# Designing a minibinder for the thioesterase YbgC

The target is the bacterial acyl-CoA thioester hydrolase YbgC.

Target sequence: MATFEFPVRVRYHEVDAQGVVFNAWYLAWFDEAMTEFLEHRELTYRAMLDAGYDVQLVHTELDWRAGVGWGEDVVVAVSTARIGRTSFALDFEVRALDEAGNRIVTCDCRTVYVVIAVDGSGKQEVPPLIRNALGEPQPLRAG

Starting binder sequence: SNKKIIEAMMAYIYASGLPDKLGSIILDVADKQPEFEEFLEKYGDEKNPPKLGEKFKEFIEENQ

Predicted starting complex, target first:
């Protein structure tokens, strides 16, 4: 199965004076990419909430290897890194183009989410509807 | 949902030594949750991310 890729449209307000994307905006891209990844696997965020589940970001690791700028062709690859009892991790790679037109990884990220009940009763085991959308883990990062 | 915690992490990154530079960051919400919650109660309506990062830096310095 090919890795899911989410196209990024770099916005004018996301860049510094030199046209390089501020590091903080990557978190916003990854959150949108997470939602789109689940939706691509036929689990909308609305359906998840309607079933009584939400996910809460509890941990993120980021490594910025190269900057990307306004007007560059950028995608975010998303993959399930692991599935625990009450949590799961996603891997993200920001893939830009080098001068030869090949994809290169300019930033990578691992997030960890805990499954929680919408009714406020707390942490839940990862239910089948989320587990099925996550699929078989295929980590992009070592670790 | 995650929107508020993501805004707090964005503010933290803007306030760090790596707002637009290469490097690595590890953020564990459990270690920072009380600070993030208090900060968001005071400044969570601010929508300008660089300004929010400046406020987060000031907030941390005030509470040392």
């Amino acid at each position: 199965m090919a890795t899911f890729e989410f196209p990024v449209r770099v916005r004018y307000h996301e860049v510094d004076a030199q046209g390089v994307v501020f590091n903080a905006w990557y978190l916003a891209w990854f959150d949108e990419a997470m939602t789109e990844f689940l939706e691509h696997r036929e689990l909308t965020y609305r359906a998840m909430l309607d079933a009584g589940y939400d996910v809460q970001l509890v941990h993120t690791e980021l490594d910025w290897r190269a900057g990307v700028g306004w007007g560059e062709d950028v995608v975010v690859a998303v993959s399930t890194a692991r599935i625990g009892r009450t949590s799961f991790a996603l891997d993200f790679e920001v893939r830009a183009l080098d001068e030869a037109g090949n994809r290169i990884v300019t930033c990578d990220c691992r997030t960890v989410y805990v499954v929680i009940a919408v009714d406020g009763s707390g942490k839940q085991e990862v239910p089948p509807l989320i587990r099925n959308a996550l699929g078989e883990p295929q980590p992009l990062r070592a670790g | 949902s995650n929107k508020k915690i993501i805004e707090a992490m964005m503010a933290y990154i803007y306030a760090s030594g790596l707002p637009d530079k290469l490097g690595s960051i590890i953020l564990d919400v459990a270690d920072k949750q009380p600070e993030f919650e208090e900060f968001l109660e005071k400044y969570g309506d601010e929508k300008n991310p660089p300004k929010l990062g400046e406020k987060f830096k000031e907030f941390i310095e005030e509470n040392q």

Every structure and outcome described here is a computational prediction, with nothing measured in a laboratory.

## Step 1: I13A

I13A is predicted to diminish binding greatly. In the starting design, I13 on the binder's first helix rests against target N23, A24, L27 and W64. With alanine, no reliable bound arrangement emerges, probably because a methyl group cannot fill this largely hydrophobic site. The starting design remains the running best.

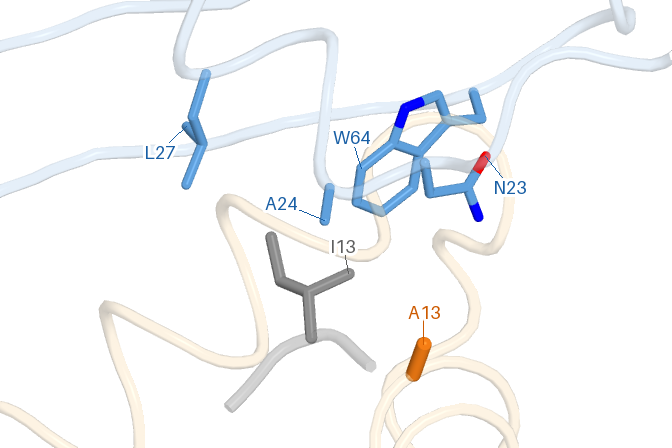
I13A overlaid on the earlier pose, with the old side chain gray, the new one orange and target N23, A24, L27 and W64 blue. Each close-up shows one of several predicted models, with close polar atoms joined by dashes; the text follows the consensus of the predictions, so the two can differ.

## Step 2: L22P

With L22P, the design is expected to be a stronger binder, and it becomes the running best. The loop leucine lay against target W64, R65 and A66, whereas proline only grazes W64 and R65. Elsewhere, binder I5 reaches target L57, binder I25 gains packing against target L62, and binder S24 trades its hydrogen bond to target D63 for packing. Proline may stiffen the loop and so help seat the strand that follows.

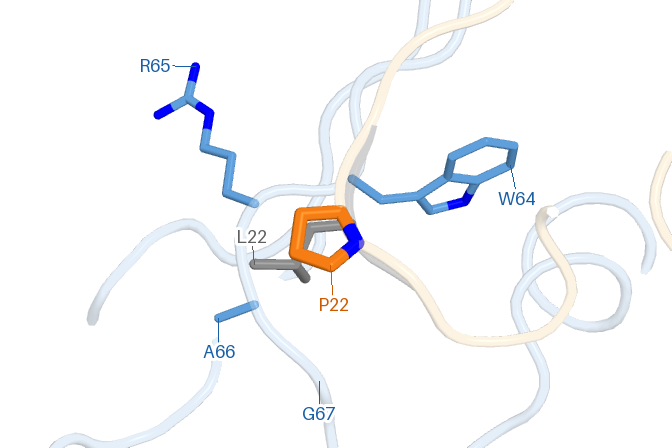
L22P beside target W64, R65, A66 and G67.

## Step 3: D28N

D28N is predicted to be damaging and is dropped. On the binder's strand, D28 lies against target H59 and hydrogen bonds to it. Asparagine merely brushes target V58 and H59, and binder A30 loses its backbone hydrogen bond to target V58. The side chains are similar in size, which suggests that the histidine prefers a carboxylate partner.

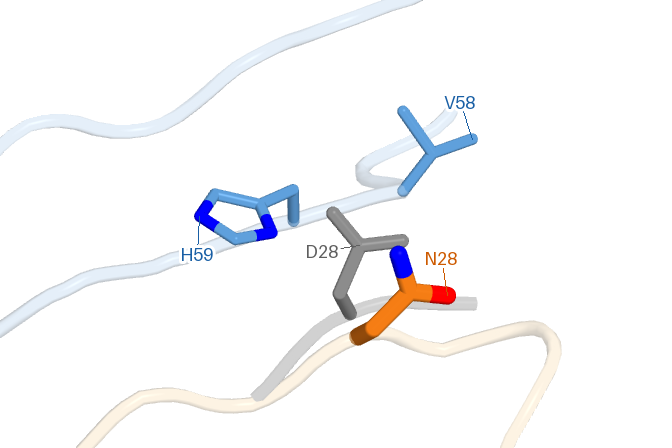
D28N with target V58 and H59.

## Step 4: L18V and Q33I

Together, L18V and Q33I are expected to give a far weaker binder. In the running best, loop residue L18 touches target W64 and makes a backbone hydrogen bond to target N23. Q33, on the binder's second helix, hydrogen bonds to target Q56 and contacts target V58. The variant cannot be placed reliably, and either the shorter valine or the loss of glutamine's amide could be responsible.

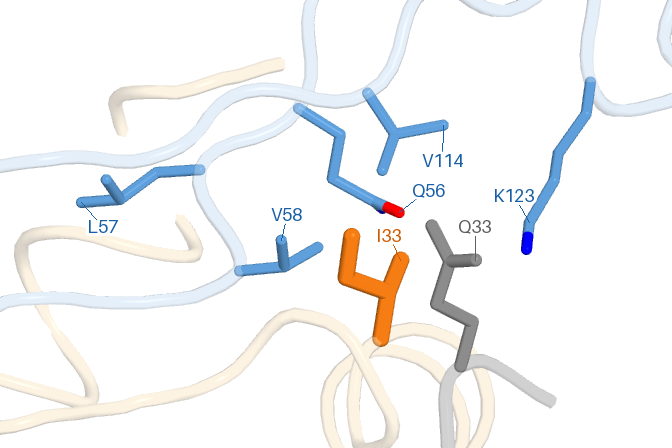
Q33I superimposed on the earlier pose, near target Q56, L57 and V58.

## Step 5: M9K

M9K is predicted to be severely damaging. Binder M9, on the first helix, leans on target L57, and the lysine variant has no dependable docking position. Burying a charged amine against a leucine is the likely cost.

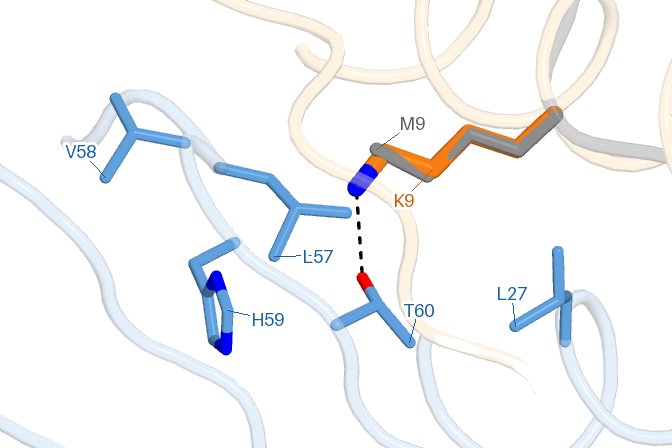
M9K among target L27, L57, V58, H59 and T60.

## Step 6: Q33E

A weaker binder is expected from Q33E. Binder Q33 engaged target Q56 and V58, but glutamate keeps no lasting contact, and binder A30 also lets go of target V58. Charged glutamate lacks glutamine's hydrogen bond donor, which may explain the loss.

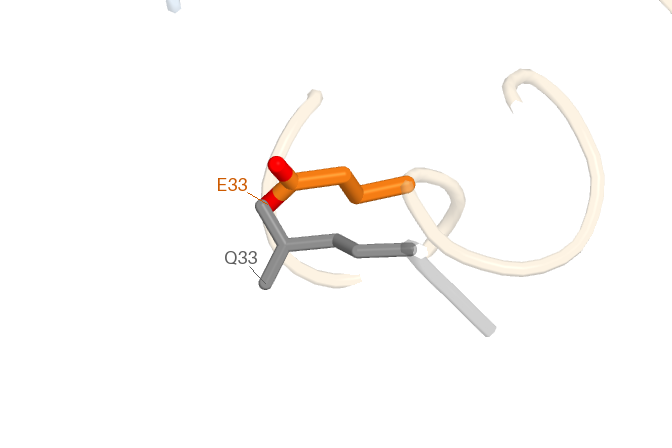
Q33E with the old binder overlaid on the new pose and no target residue near enough to draw.

## Step 7: I13E and A30W

Combining I13E with A30W is predicted to diminish binding sharply. Binder I13 sat against target L27 and W64, while loop residue A30 paired its backbone with target V58. No trustworthy complex remains. A charge in a hydrophobic site and a bulky ring at a close contact are both plausible causes.

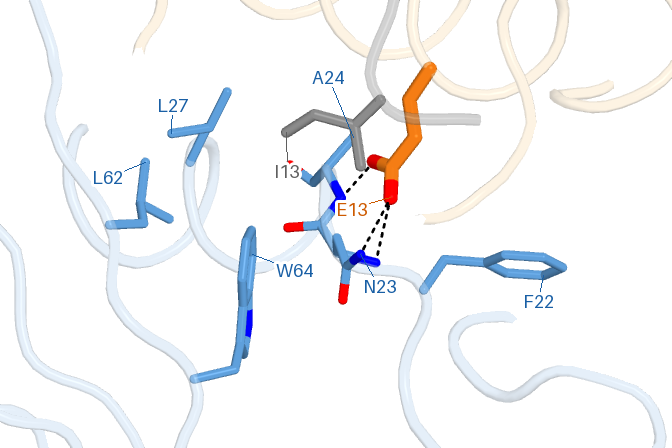
I13E near target N23, A24, L27, L62 and W64.

## Step 8: D28K and A30L

The pair D28K and A30L is expected to make a much weaker binder. These positions held target H59 and V58, respectively, and the variant's placement becomes uncertain. Charge reversal may spoil the histidine contact, in line with step 3, although leucine could also crowd the backbone pairing.

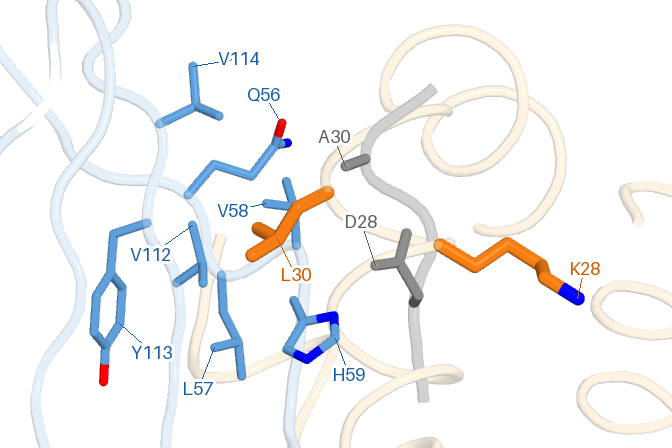
D28K and A30L laid onto the earlier pose, beside target Q56, L57, V58 and H59.

## Step 9: L27Q

L27Q is predicted to be highly damaging. Binder L27 lies on the strand, hydrogen bonded backbone to backbone with target T60, and the variant finds no convincing fit. Glutamine could make the same backbone bond, so the hydrophobic side chain may be needed to hold the strand in place.

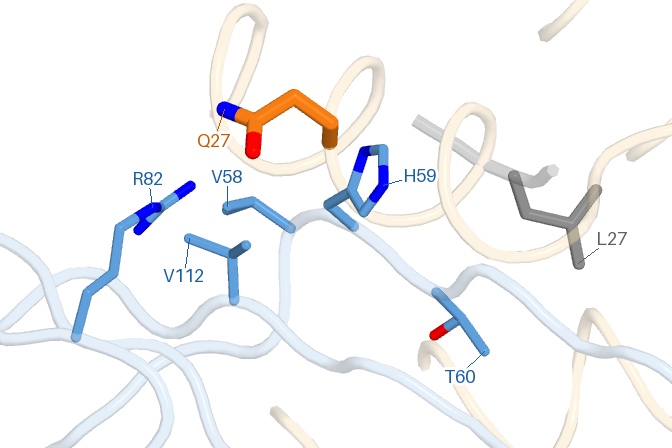
Binder L27Q overlaid on the earlier pose, near target V58, H59 and T60.

## Step 10: I6G and I26N

A far weaker binder is expected when I6G accompanies I26N. Binder I6 pressed against target L27, D31 and L57 from the first helix, and binder I26 met target E61 from the strand. The variant has no reliable pose. Glycine removes packing and tends to loosen helices, while asparagine suits strands less well than isoleucine, so either could contribute.

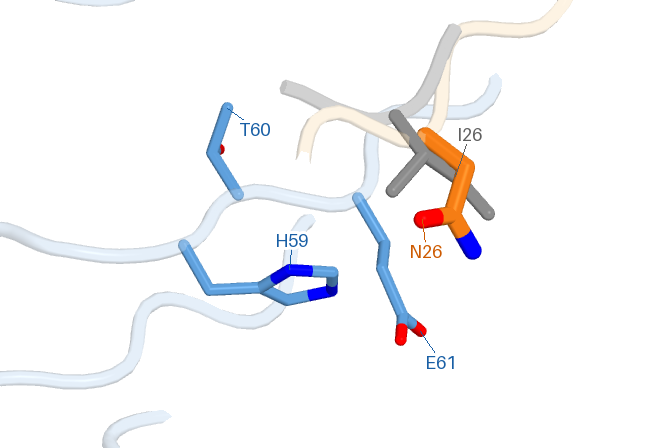
I26N next to target H59, T60 and E61.

## Step 11: N2K and D20E

N2K with D20E is predicted to diminish binding heavily. Near the binder's amino terminus, N2 hydrogen bonded to the backbone of target V55 and L57, while binder D20 sat in a loop near the like-charged target D16. The new complex is too uncertain to interpret. Lysine probably cannot reproduce the short amide's bonds, but its effect is not separated from that of D20E.

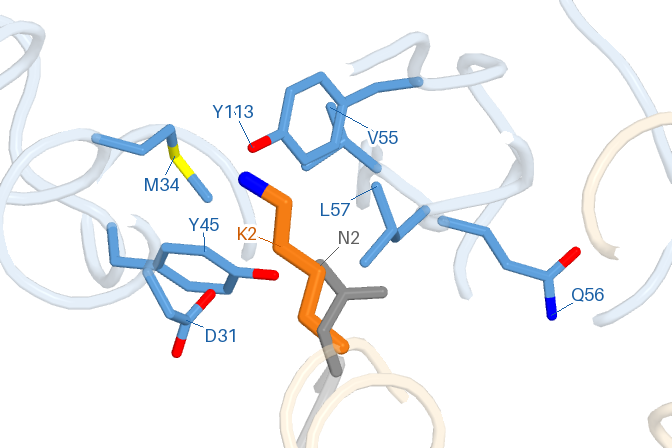
N2K superimposed on the earlier pose, near target D31, V55, Q56 and L57.

## Step 12: I6T and I25V

I6T and I25V are jointly predicted to be damaging. Binder T6 still touches target L27 but gives up isoleucine's contacts with target D31 and L57. On the binder's strand, V25 preserves the backbone bond to target L62 and the packing against target L62 and W64. The contacts point toward position 6, though neither substitution is tested alone.

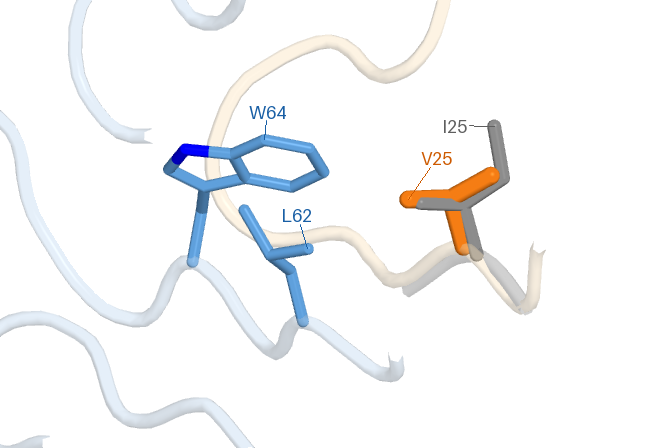
I25V with target L62 and W64.

## Step 13: F36L

F36L is predicted to boost binding and joins L22P in the running best. On the binder's second helix, phenylalanine had no persistent target contact, whereas leucine settles against target Q56. The smaller, more flexible side chain may fit this edge of the interface more easily.

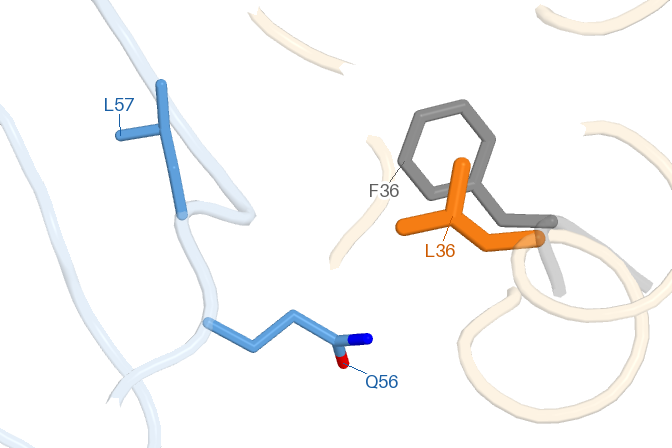
F36L beside target Q56 and L57.

## Step 14: M9Y and I13L

The design carrying M9Y and I13L is expected to be a much weaker binder. Binder Y9 keeps target L57 and exchanges target T60 for target L27. Binder L13 retains target A24 and L27 but loses target N23 and W64, and binder N2 loses its bond to target V55. The altered shapes may shift the first helix, with the share of each substitution unknown.

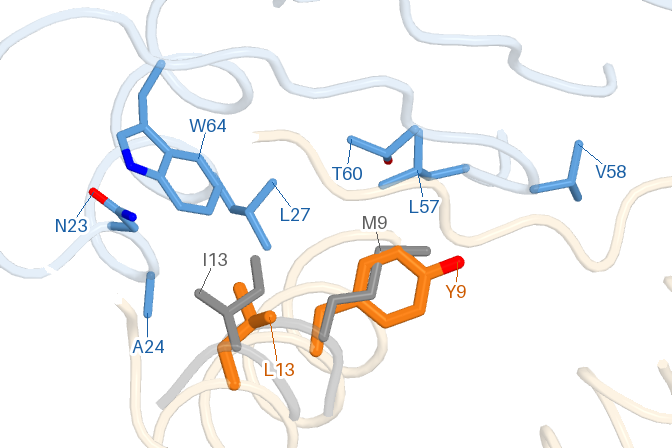
M9Y and I13L among target N23, A24, L27, L57, T60 and W64.

## Step 15: L27V

L27V is predicted to diminish binding greatly. Binder V27 keeps leucine's backbone bond to target T60 and even adds packing against that residue. The contacts do not explain this result.

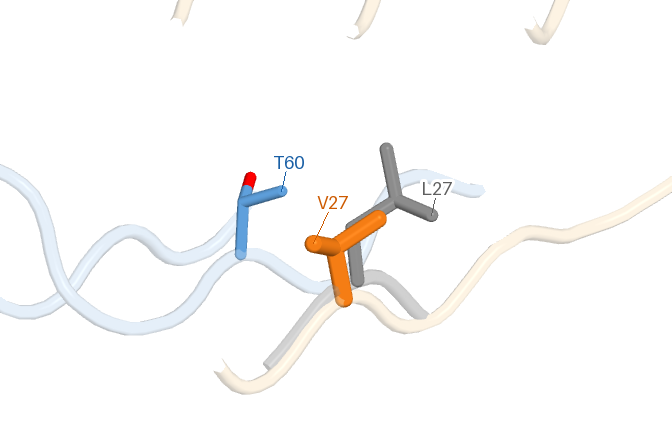
Binder L27V with target T60.

## Step 16: D28I

D28I is predicted to be very damaging. Isoleucine still lies against target H59 but cannot make aspartate's hydrogen bond. Along the strand, binder S24 and I25 lose packing against target D63 and L62, respectively. As with D28N, the result suggests that this position needs the carboxylate.

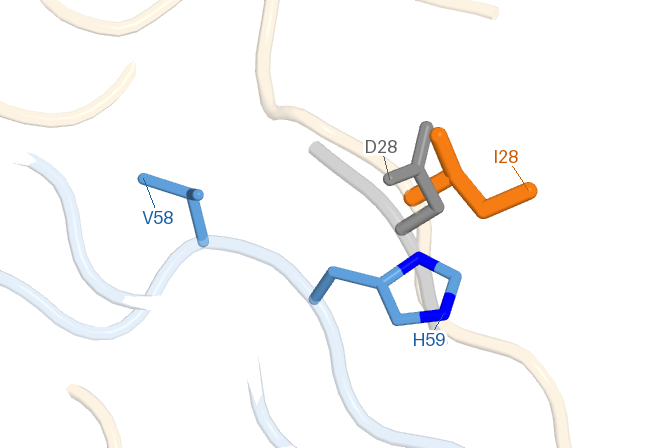
D28I next to target V58 and H59.

## Step 17: P19S and L27I

P19S with L27I is predicted to be advantageous, and both enter the running best. Binder S19, like the proline before it, only skims target N23. Its loop neighbors gain hydrogen bonds, however, from the D20 backbone to target N23 and from K21 to the backbone of target V21. Binder I27 keeps the backbone bond to target T60 and adds packing there.

Valine gained that packing too and fared poorly, so the contact alone is no explanation. Serine may let the loop adjust, or isoleucine may supply bulk that valine lacks, but neither can be credited separately.

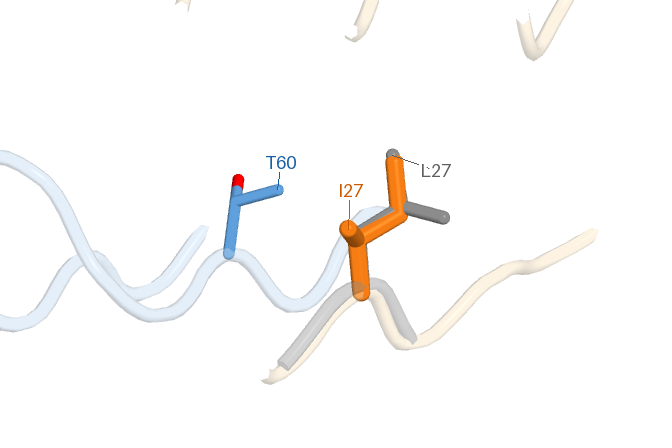
Binder L27I beside target T60.

## Step 18: I13Y and L36K

I13Y plus L36K is expected to yield a far weaker binder. Binder I13 occupied the site by target L27 and W64, and binder L36 rested on target Q56. The variant cannot be docked with confidence. Tyrosine may be too large for the site, and lysine may replace leucine's packing poorly.

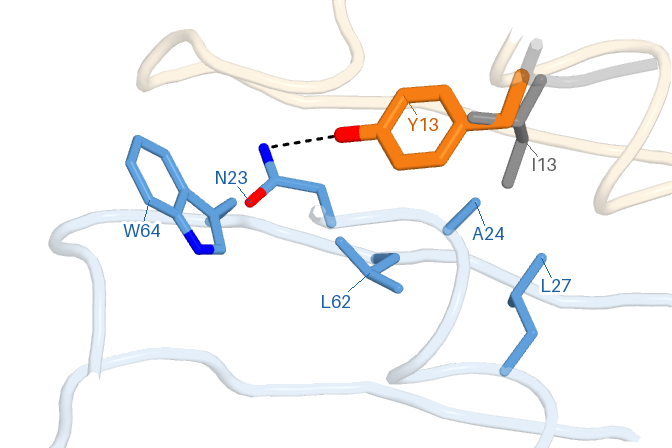
I13Y among target N23, A24, L27, L62 and W64.

## Step 19: I5H

I5H is predicted to be strongly damaging and is not kept. On the binder's first helix, I5 touched target L57, but histidine meets target Q56 instead. Binder S1 and N2 lose hydrogen bonds to target D54 and V55, respectively, and new contacts, including a bond from binder N2 to target D31, apparently fail to compensate. The more polar ring may displace the binder's amino terminus.

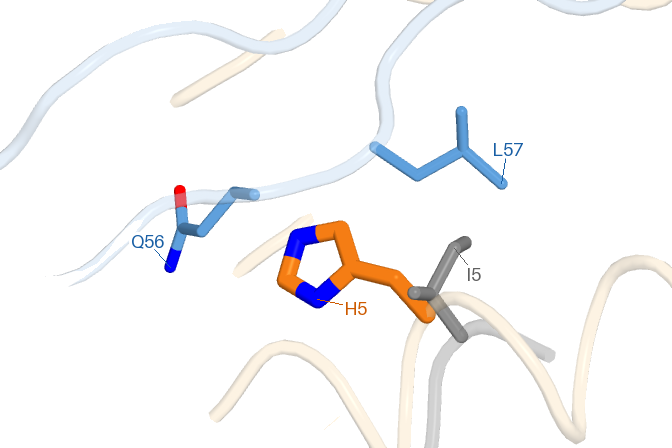
I5H with target Q56 and L57.

## The final design

The overall best carries P19S, L22P, L27I and F36L. It is expected to be a far stronger binder than the starting design, and its interface is predicted with confidence.

Final binder sequence: SNKKIIEAMMAYIYASGLSDKPGSIIIDVADKQPELEEFLEKYGDEKNPPKLGEKFKEFIEENQ

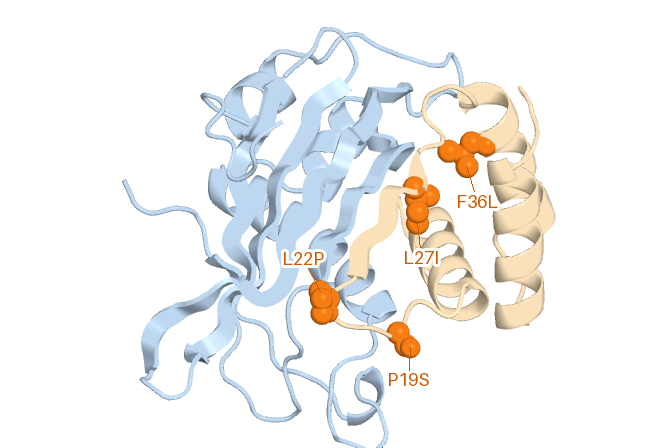
The final complex, with the target pale blue, the binder pale orange and the side chains that differ from the start as orange spheres.

## What YbgC wants from a binder

The predictions favor a hydrophobic helix face, made of binder I5, I6, M9, M10 and I13, over target A24, L27, L57 and W64. Beside it, they favor backbone pairing from binder G23 to A30 along target W64 to V58. This stretch does best with leucine or isoleucine at binder position 27 and aspartate at 28, facing target H59.

Around that core, the predictions favor proline at binder position 22 and leucine at 36, against target Q56. They also support keeping binder Q33, although it has no steady contact in the final complex. Binder N2, which bonds to the target's backbone, and binder S19 are supported only by paired substitutions.

The predictions argue against shrinking I13, putting polar or charged residues on the helix face, placing valine or glutamine at binder position 27, and removing the carboxylate at 28. Larger residues at binder positions 9, 13 and 30 also look unfavorable, though each is tried only alongside another change.